Biochemist: The target is the cellulose biosynthesis protein BcsS from Verrucomicrobiota: MKPFPVFLIVLGTACPLLKSEVEEDIPYGIEAVTGLRSAYSYRGFELADSTLDFQLETEVTINNDLSLAAGGWIASELGGQFEEKTGFLELRTTLGDAFTASASIGYHGYSNSVIRSGFDISGTFTWYADTAWNFSTSIAHDCGAGGWHGELASHWYKRLSDDAFLSGKLGISGTEDYYGHSGFGDLNGRLSLTYNVNTMLSVTPFAGWSYELRHRDGNEIHAGVWLEVSF

The starting binder is a nanobody: QLQLVESGGGLVQAGGSLRLSCTASGFTIDMGWFRQGPGKEREFVASISFSGGSTYYADSVKGRFTISRDNAKNTLYLQMNSLKSEDTAVYYCAAVKERPYRADILHLYWGKGTRVTVSS

The predicted pose of the binder on its target:
Amino acid sequence: MKPFPVFLIVLGTACPLLKSEVEEDIPYGIEAVTGLRSAYSYRGFELADSTLDFQLETEVTINNDLSLAAGGWIASELGGQFEEKTGFLELRTTLGDAFTASASIGYHGYSNSVIRSGFDISGTFTWYADTAWNFSTSIAHDCGAGGWHGELASHWYKRLSDDAFLSGKLGISGTEDYYGHSGFGDLNGRLSLTYNVNTMLSVTPFAGWSYELRHRDGNEIHAGVWLEVSF
Amino acid sequence: QLQLVESGGGLVQAGGSLRLSCTASGFTIDMGWFRQGPGKEREFVASISFSGGSTYYADSVKGRFTISRDNAKNTLYLQMNSLKSEDTAVYYCAAVKERPYRADILHLYWGKGTRVTVSS
Repeated sequence: MKPFPVFLIVLGTACPLLKSEVEEDIPYGIEAVTGLRSAYSYRGFELADSTLDFQLETEVTINNDLSLAAGGWIASELGGQFEEKTGFLELRTTLGDAFTASASIGYHGYSNSVIRSGFDISGTFTWYADTAWNFSTSIAHDCGAGGWHGELASHWYKRLSDDAFLSGKLGISGTEDYYGHSGFGDLNGRLSLTYNVNTMLSVTPFAGWSYELRHRDGNEIHAGVWLEVSF
Repeated sequence: QLQLVESGGGLVQAGGSLRLSCTASGFTIDMGWFRQGPGKEREFVASISFSGGSTYYADSVKGRFTISRDNAKNTLYLQMNSLKSEDTAVYYCAAVKERPYRADILHLYWGKGTRVTVSS
């Protein structure tokens, strides 16, 4: 049974043990996101044109520094045949007062895709600078690709109002035996504006791009919007 | 969901001091305080970065209020000195959460608020 169905069962309030016995002692949260975008790229591969996506995640705080998250991601091409069903489990920790780290395992299931299904094991390390910047490095072994993918990224955000944030990302990736390729992967970015409609709901229009260094002419620019509910 | 619980509100005489606390149920990036006075819109009071090195204050509270955080306890503080009647409000803790897995959205979470009343 794939992790995604198990995650949905756990997230439902149909589990009395989780609801009744840990409600006061163990903090948890549920976040759901759905969105539409004009193109979908992943690790330098353009997987689909117009795409509808959905993500569900829950996170349980184990102690002051450590949490465990589990979730799923589904993406489907509108008017086409691409589909993705991905499940993941991620351990998250803080390191001192300026860093975080995470380790994740997931399964990426692809249909009608240029990339193959498989397990993915990854880690990310993030430095939170004193300004509105943070910088991350991540490394993944993708069993479908048979190789490694890494990324260095800078992230930026700015509060525009009580209810609105502007955020951006700029990343560069590299590969080792990733679908037979070693070297630079892509140069990518995104610009997003998040508006908090209320304490549970937000809307995030975004624009993103990926310059594919392996193909020299594989530039992609897209726009989209996400809706998020947190409860 | 990330939970934010404020405490430390109450009744205080003008010129007095009060310390607000807010405990988060998990990891947050930036945190801050907002307030909503009677018949007024919610307004920004102060914010602090994850590391604690960058702080920002509304002009109306500069020099009187001090924001700080203790990441080991997931707790945000607001020390309010030289309180004035116009500081009477419900004070809300707010926090920015790190992005989710693939739909990497920054989200601002709010506490339920704690009431501060400054008597003349």

With each chain numbered sequentially, how does it sit?

Structural biologist: Its long third binding loop lies across the target's strands, where binder Arg102 pairs with target Glu84 and binder Asp104 with target Arg190. Every structure and binding outcome we discuss is computed rather than measured.

Biochemist: Binder Phe50 rests on target Asp97, Ala98 and Tyr128, Tyr101 on target Phe88, and Tyr109 hydrogen-bonds to target Glu31 and Ser230. What's the likely effect of Phe50Arg+Tyr101Pro+Tyr109Trp?

Structural biologist: Likely a large loss in binding. No reliable pose emerges to explain it, though proline may distort the loop.

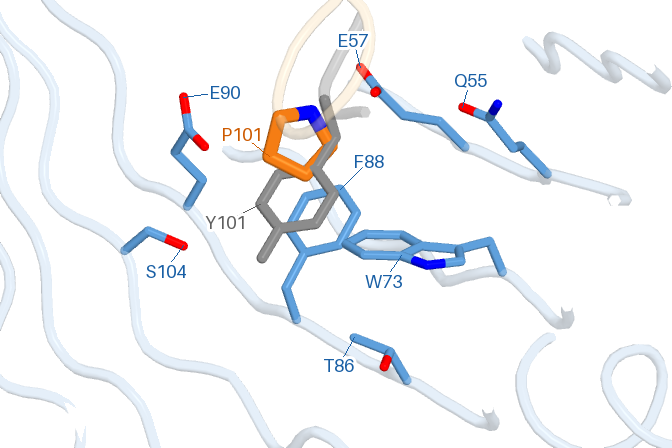
Tyr101Pro is shown near target Glu57 and Phe88, with the old side chain gray, the new one orange and target residues blue. Dashes in these pictures mark polar contacts in a single prediction; the discussion ignores those that don't recur across predictions.

Biochemist: Binder Glu98 hydrogen-bonds to target Tyr128, Arg102 has its salt bridge, and Ile105 touches target Val33, Trp226 and Glu228. If we make Glu98Trp+Arg102Phe+Ile105Tyr, do we lose affinity?

Structural biologist: Yes, predicted affinity falls sharply, so the start remains our working design. The mutant's placement is uncertain, but replacing charged residues with aromatics plausibly sacrifices polar bonds.

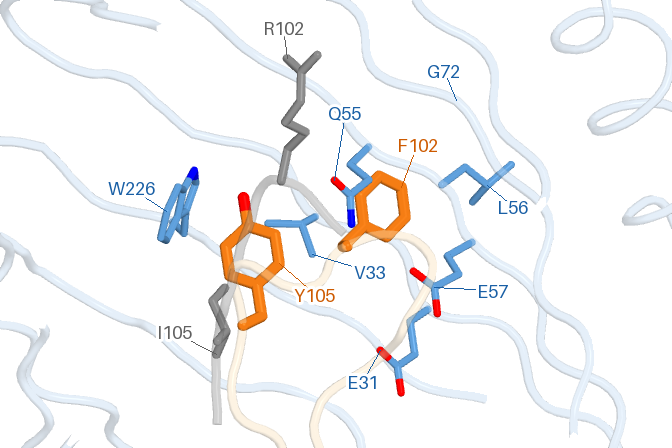
Arg102Phe+Ile105Tyr is laid onto the earlier pose near target Val33, Gln55 and Trp226.

Biochemist: Binder Pro100 grazes target Glu57, Ile105 lies against target Trp226, and His107 meets target Asn196 and Glu228. Is the Pro100Arg+Ile105Gln+His107Arg mutant going to bind worse?

Structural biologist: No, it is predicted to bind better, and becomes the working design. Arg100 forms salt bridges with target Glu59 and Glu90, despite target Arg92 nearby. Gln105 touches target Thr204 and Trp226, and Arg107 pairs with target Glu228. Matching these acidic residues may help, but no single mutation can take the credit.

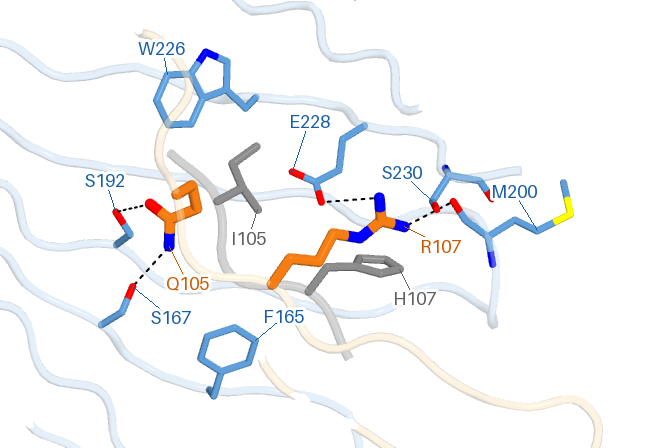
His107Arg+Ile105Gln is shown with target Met200, Trp226 and Glu228.

Biochemist: Binder Val96 only just reaches target Tyr157. True or false: Val96Leu would cost some binding.

Structural biologist: False; it gains predicted binding, and we keep it. Leucine nestles against target Tyr157 and Phe165, so its extra carbon probably improves the fit against those rings.

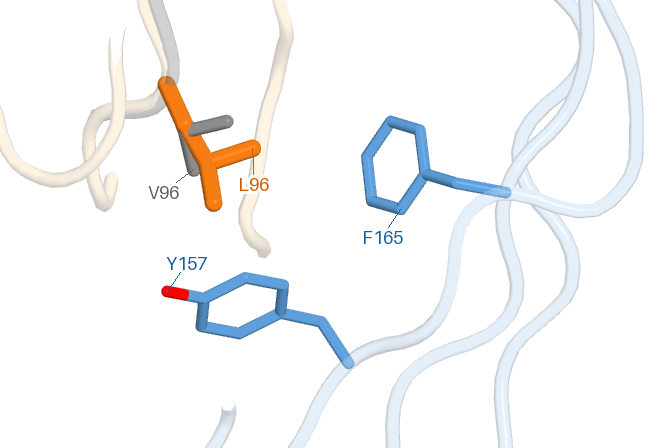
Val96Leu is shown beside target Tyr157 and Phe165.

Biochemist: Binder Gly26 skims target Thr61, Ser54 bonds to the backbone of target Asp130, and Leu106 contacts target Tyr157 and Phe165. What's the likely effect of Gly26Gln+Ser54Lys+Leu106Ser?

Structural biologist: Likely a loss in binding. Gln26 reaches target Glu59, Lys54 makes little contact, and Ser106 hydrogen-bonds to target Tyr157. The pose shifts, and binder Asp30 leaves that tyrosine. Poorer hydrophobic cover of the rings may contribute.

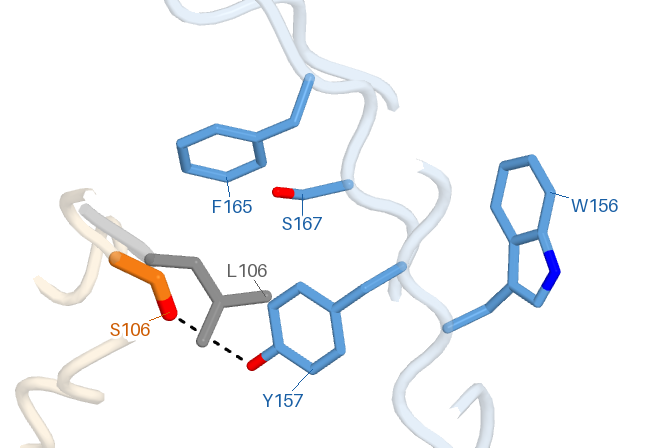
Leu106Ser is shown with target Tyr157, Phe165 and Ser167.

Biochemist: Binder Lys97 pairs with target Glu59, and Leu108 leans on target Phe165. If we make Lys97Arg+Leu108Glu, do we lose affinity?

Structural biologist: No, we gain it in the prediction, and both join the working design. Arg97 keeps the same salt bridge, while Glu108 pairs with target Arg159 and hydrogen-bonds to target Asn196. That new charge pair is a plausible reason, although the two mutations aren't separated.

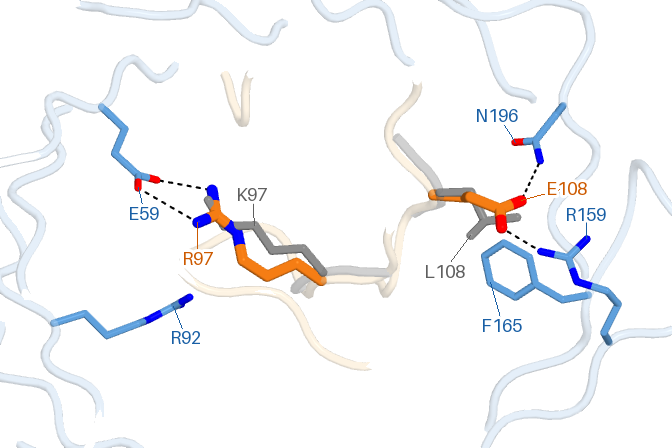
Lys97Arg+Leu108Glu is shown with target Glu59, Arg159 and Asn196.

Biochemist: Binder Phe50 still covers target Asp97 and Ala98, Ala103 meets target Gln55, and Tyr109 bonds to target Glu31. Is Phe50His+Ala103Leu+Tyr109Lys going to bind worse?

Structural biologist: Yes, far worse, as modelled. His50 bonds to the backbone of target Asp97, Leu103 touches target Val33, Trp73 and Trp226, and Lys109 bonds to target Ser230. Binder Asp30 again loses target Tyr157. Leucine may crowd its site, but the new contacts don't explain so large a drop.

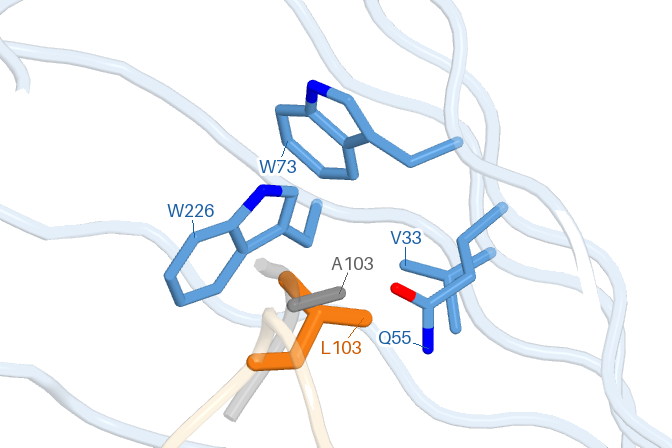
Ala103Leu is shown among target Val33, Gln55, Trp73 and Trp226.

Biochemist: Binder Phe50 sits on that same target loop, Leu96 against target Tyr157 and Phe165, and Glu108 pairs with target Arg159. True or false: Phe50Trp+Leu96Tyr+Glu108His would cost some binding.

Structural biologist: True, much of the predicted binding is lost. Trp50 stays on the loop and Tyr96 on both rings, but His108 trades the salt bridge for contact with target Phe165. Binder Asp30 also leaves target Tyr157. Lost charge pairing and added bulk could both matter.

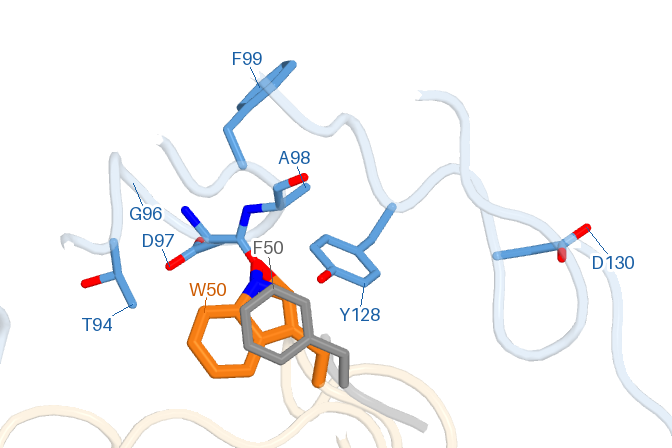
Phe50Trp is shown near target Asp97, Ala98 and Tyr128.

Biochemist: Take binder Phe50 alone, against target Asp97, Ala98 and Tyr128. What's the likely effect of Phe50Asn?

Structural biologist: Likely a gain in binding, and it carries forward. Asn50 hydrogen-bonds to the backbone of target Asp97, while its own backbone bonds to target Asp130. A small polar residue seems to suit these acidic loops, even though binder Arg100 loses its bridge to target Glu59.

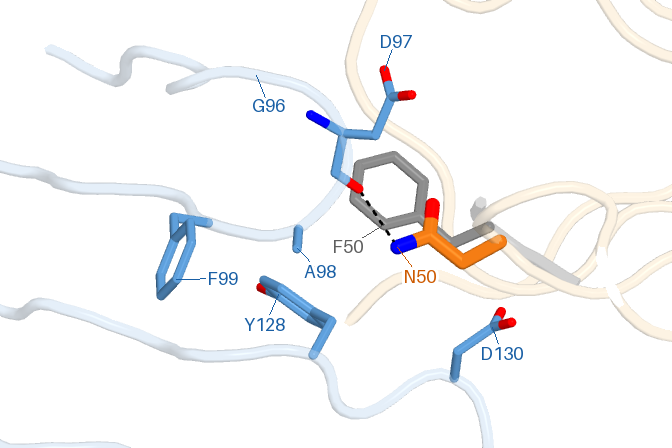
Phe50Asn is shown near target Asp97, Tyr128 and Asp130.

Biochemist: Binder Ser49 bonds to target Asp130. Binder Arg102, besides pairing with target Glu84, hydrogen-bonds to target Tyr40, Tyr42, His108 and Tyr110. If we make Ser49Tyr+Arg102Tyr, do we lose affinity?

Structural biologist: Yes, computed affinity falls. Tyr49 touches target Asp130 and Thr131 without that hydrogen bond. Tyr102 settles among the target's aromatics and still bonds to target His108, but loses the salt bridge. Ring packing probably can't replace the missing polar bonds, though either mutation could be responsible.

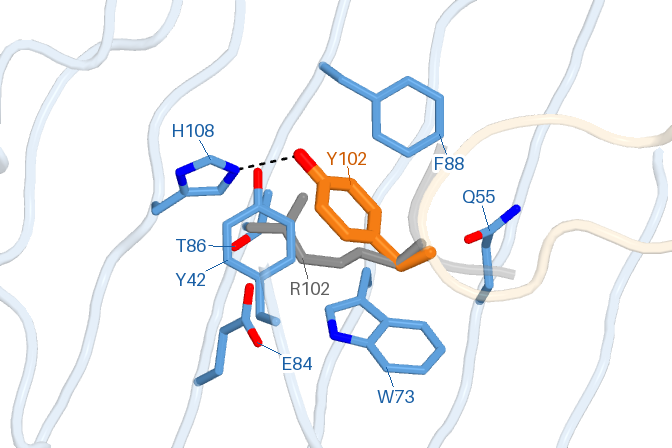
Arg102Tyr is shown with target Tyr42, Trp73, Glu84 and His108.

Biochemist: Binder Ser49 holds target Asp130, Leu96 contacts target Tyr157 and Phe165, and Asp104 bonds to target Arg190 through backbone and side chain. Is Ser49Ile+Leu96Asp+Asp104Pro going to bind worse?

Structural biologist: Yes, it is expected to bind far worse, in a shifted pose. Ile49 touches target Thr131, Asp96 pairs with target Arg159 but leaves Tyr157, and Pro104 rests on target Arg190 and Trp226 with neither bond. The new salt bridge apparently cannot offset the lost bonds and packing.

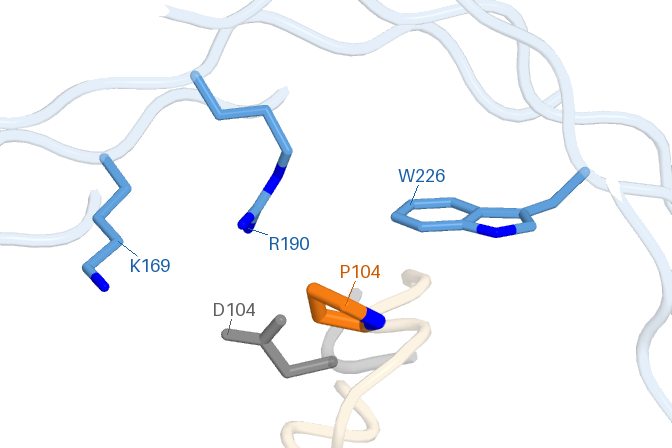
Asp104Pro is shown with target Lys169, Arg190 and Trp226.

Biochemist: Binder Ser51 bonds to target Asp130 through both backbone and hydroxyl. True or false: Ser51Lys would cost some binding.

Structural biologist: False; predicted binding is about the same, so the working design keeps serine. Lysine preserves the backbone bond and touches target Asp97, suggesting the hydroxyl is replaceable.

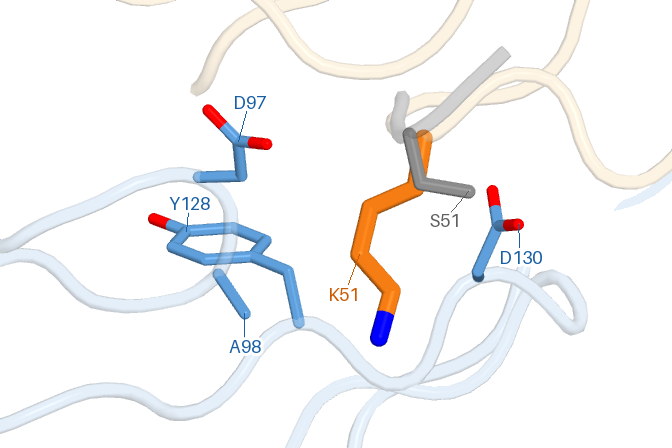
Ser51Lys is shown near target Asp97 and Asp130.

Biochemist: Binder Arg107 pairs with target Glu31 and Glu228 and bonds to target Ser202. What's the likely effect of Arg107Gln?

Structural biologist: Likely no real change, so arginine stays. Glutamine loses both salt bridges but still meets target Ser202 and Glu228. Binder Arg100 regains bridges to target Glu59 and Glu90, which may compensate.

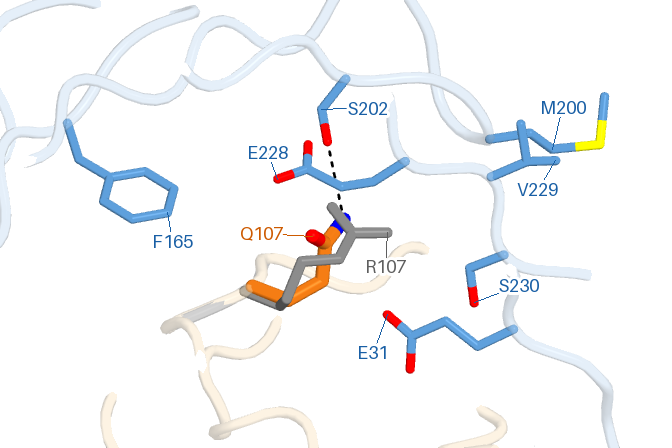
Arg107Gln is shown with target Glu31, Ser202 and Glu228.

Biochemist: If we shorten that same salt-bridging residue further with Arg107Ser, do we lose affinity?

Structural biologist: No, modelled affinity is kept, and the working design is unchanged. Serine hydrogen-bonds to target Glu228. Together, these two mutants suggest the position doesn't require a positive charge.

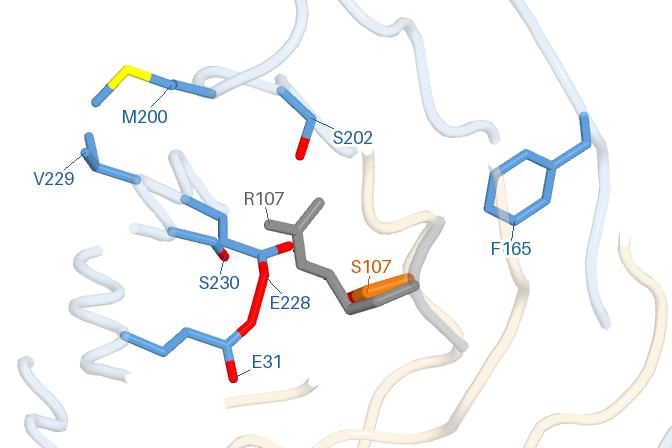
Arg107Ser is shown with target Glu31, Ser202 and Glu228.

Biochemist: Binder Asp30 hydrogen-bonds to target Tyr157, and Leu96 touches that ring and target Phe165. Is Asp30Arg+Leu96Trp going to bind worse?

Structural biologist: Yes, far worse in the prediction. Arg30 turns to the backbone of target Asp130 and Trp133, while Trp96 bonds to target Tyr157 but leaves Phe165. Binder Ile29 loses that tyrosine too, so disrupted packing around it is a plausible cause.

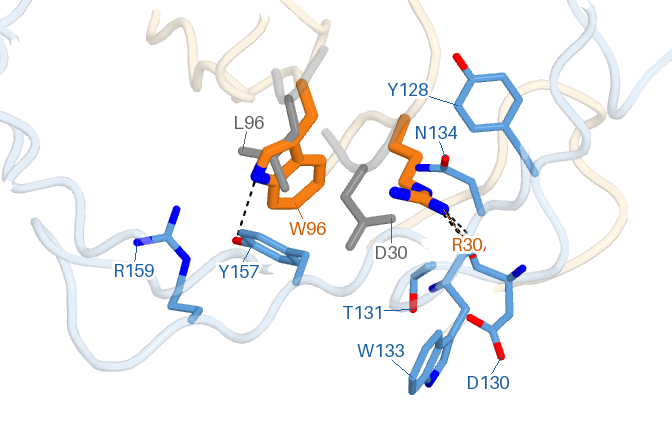
Asp30Arg+Leu96Trp is shown with target Asp130, Trp133 and Tyr157.

Biochemist: Binder Ile29 lies against target Tyr128 and Tyr157. True or false: Ile29Tyr would cost some binding.

Structural biologist: False; computed binding is retained without a clear gain, so isoleucine stays. Tyrosine keeps both contacts and adds bonds to the backbone of target Ala132 and Trp133. Those may merely repay the cost of displacing water.

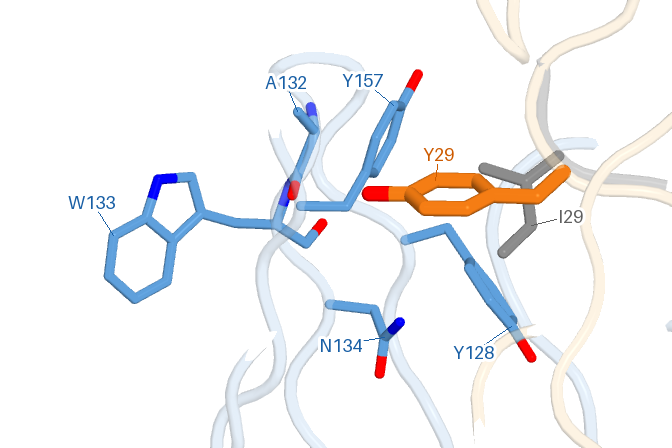
Ile29Tyr is shown with target Tyr128, Ala132, Trp133 and Tyr157.

Biochemist: Which design comes out best?

Structural biologist: The one carrying Phe50Asn+Val96Leu+Lys97Arg+Pro100Arg+Ile105Gln+His107Arg+Leu108Glu, predicted to bind far better than the start, with a confidently modelled interface: QLQLVESGGGLVQAGGSLRLSCTASGFTIDMGWFRQGPGKEREFVASISNSGGSTYYADSVKGRFTISRDNAKNTLYLQMNSLKSEDTAVYYCAALRERRYRADQLREYWGKGTRVTVSS

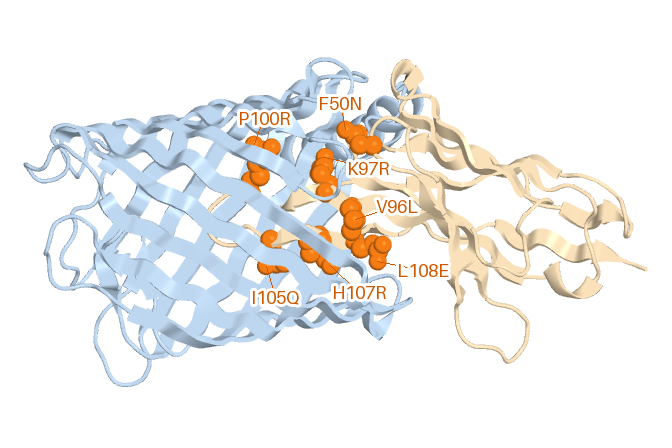
The final complex is shown with the target pale blue, the binder pale orange and the mutated side chains as orange spheres.

Biochemist: So what does this target want from a binder?

Structural biologist: The predictions most clearly favor leucine at binder position 96, against target Tyr157 and Phe165, and a small polar asparagine at 50, beside the acidic loops. Binder Ile29, Asp30 and Leu106 complete the cover of that tyrosine.

From combined mutations, and so less certainly, they favor complementary charges: binder Arg97 with target Glu59, Arg102 with target Glu84, Asp104 with target Arg190, and Glu108 with target Arg159. Binder Arg100 and Gln105 add polar contacts, though their partners vary. There is latitude on the binder for tyrosine at 29, lysine at 51, and neutral polar residues at 107.

The predictions disfavor combinations that put an aromatic or acid at binder position 96, introduce proline into the long loop, remove the charges at 102, 104 or 108, or pull binder Asp30 away from target Tyr157.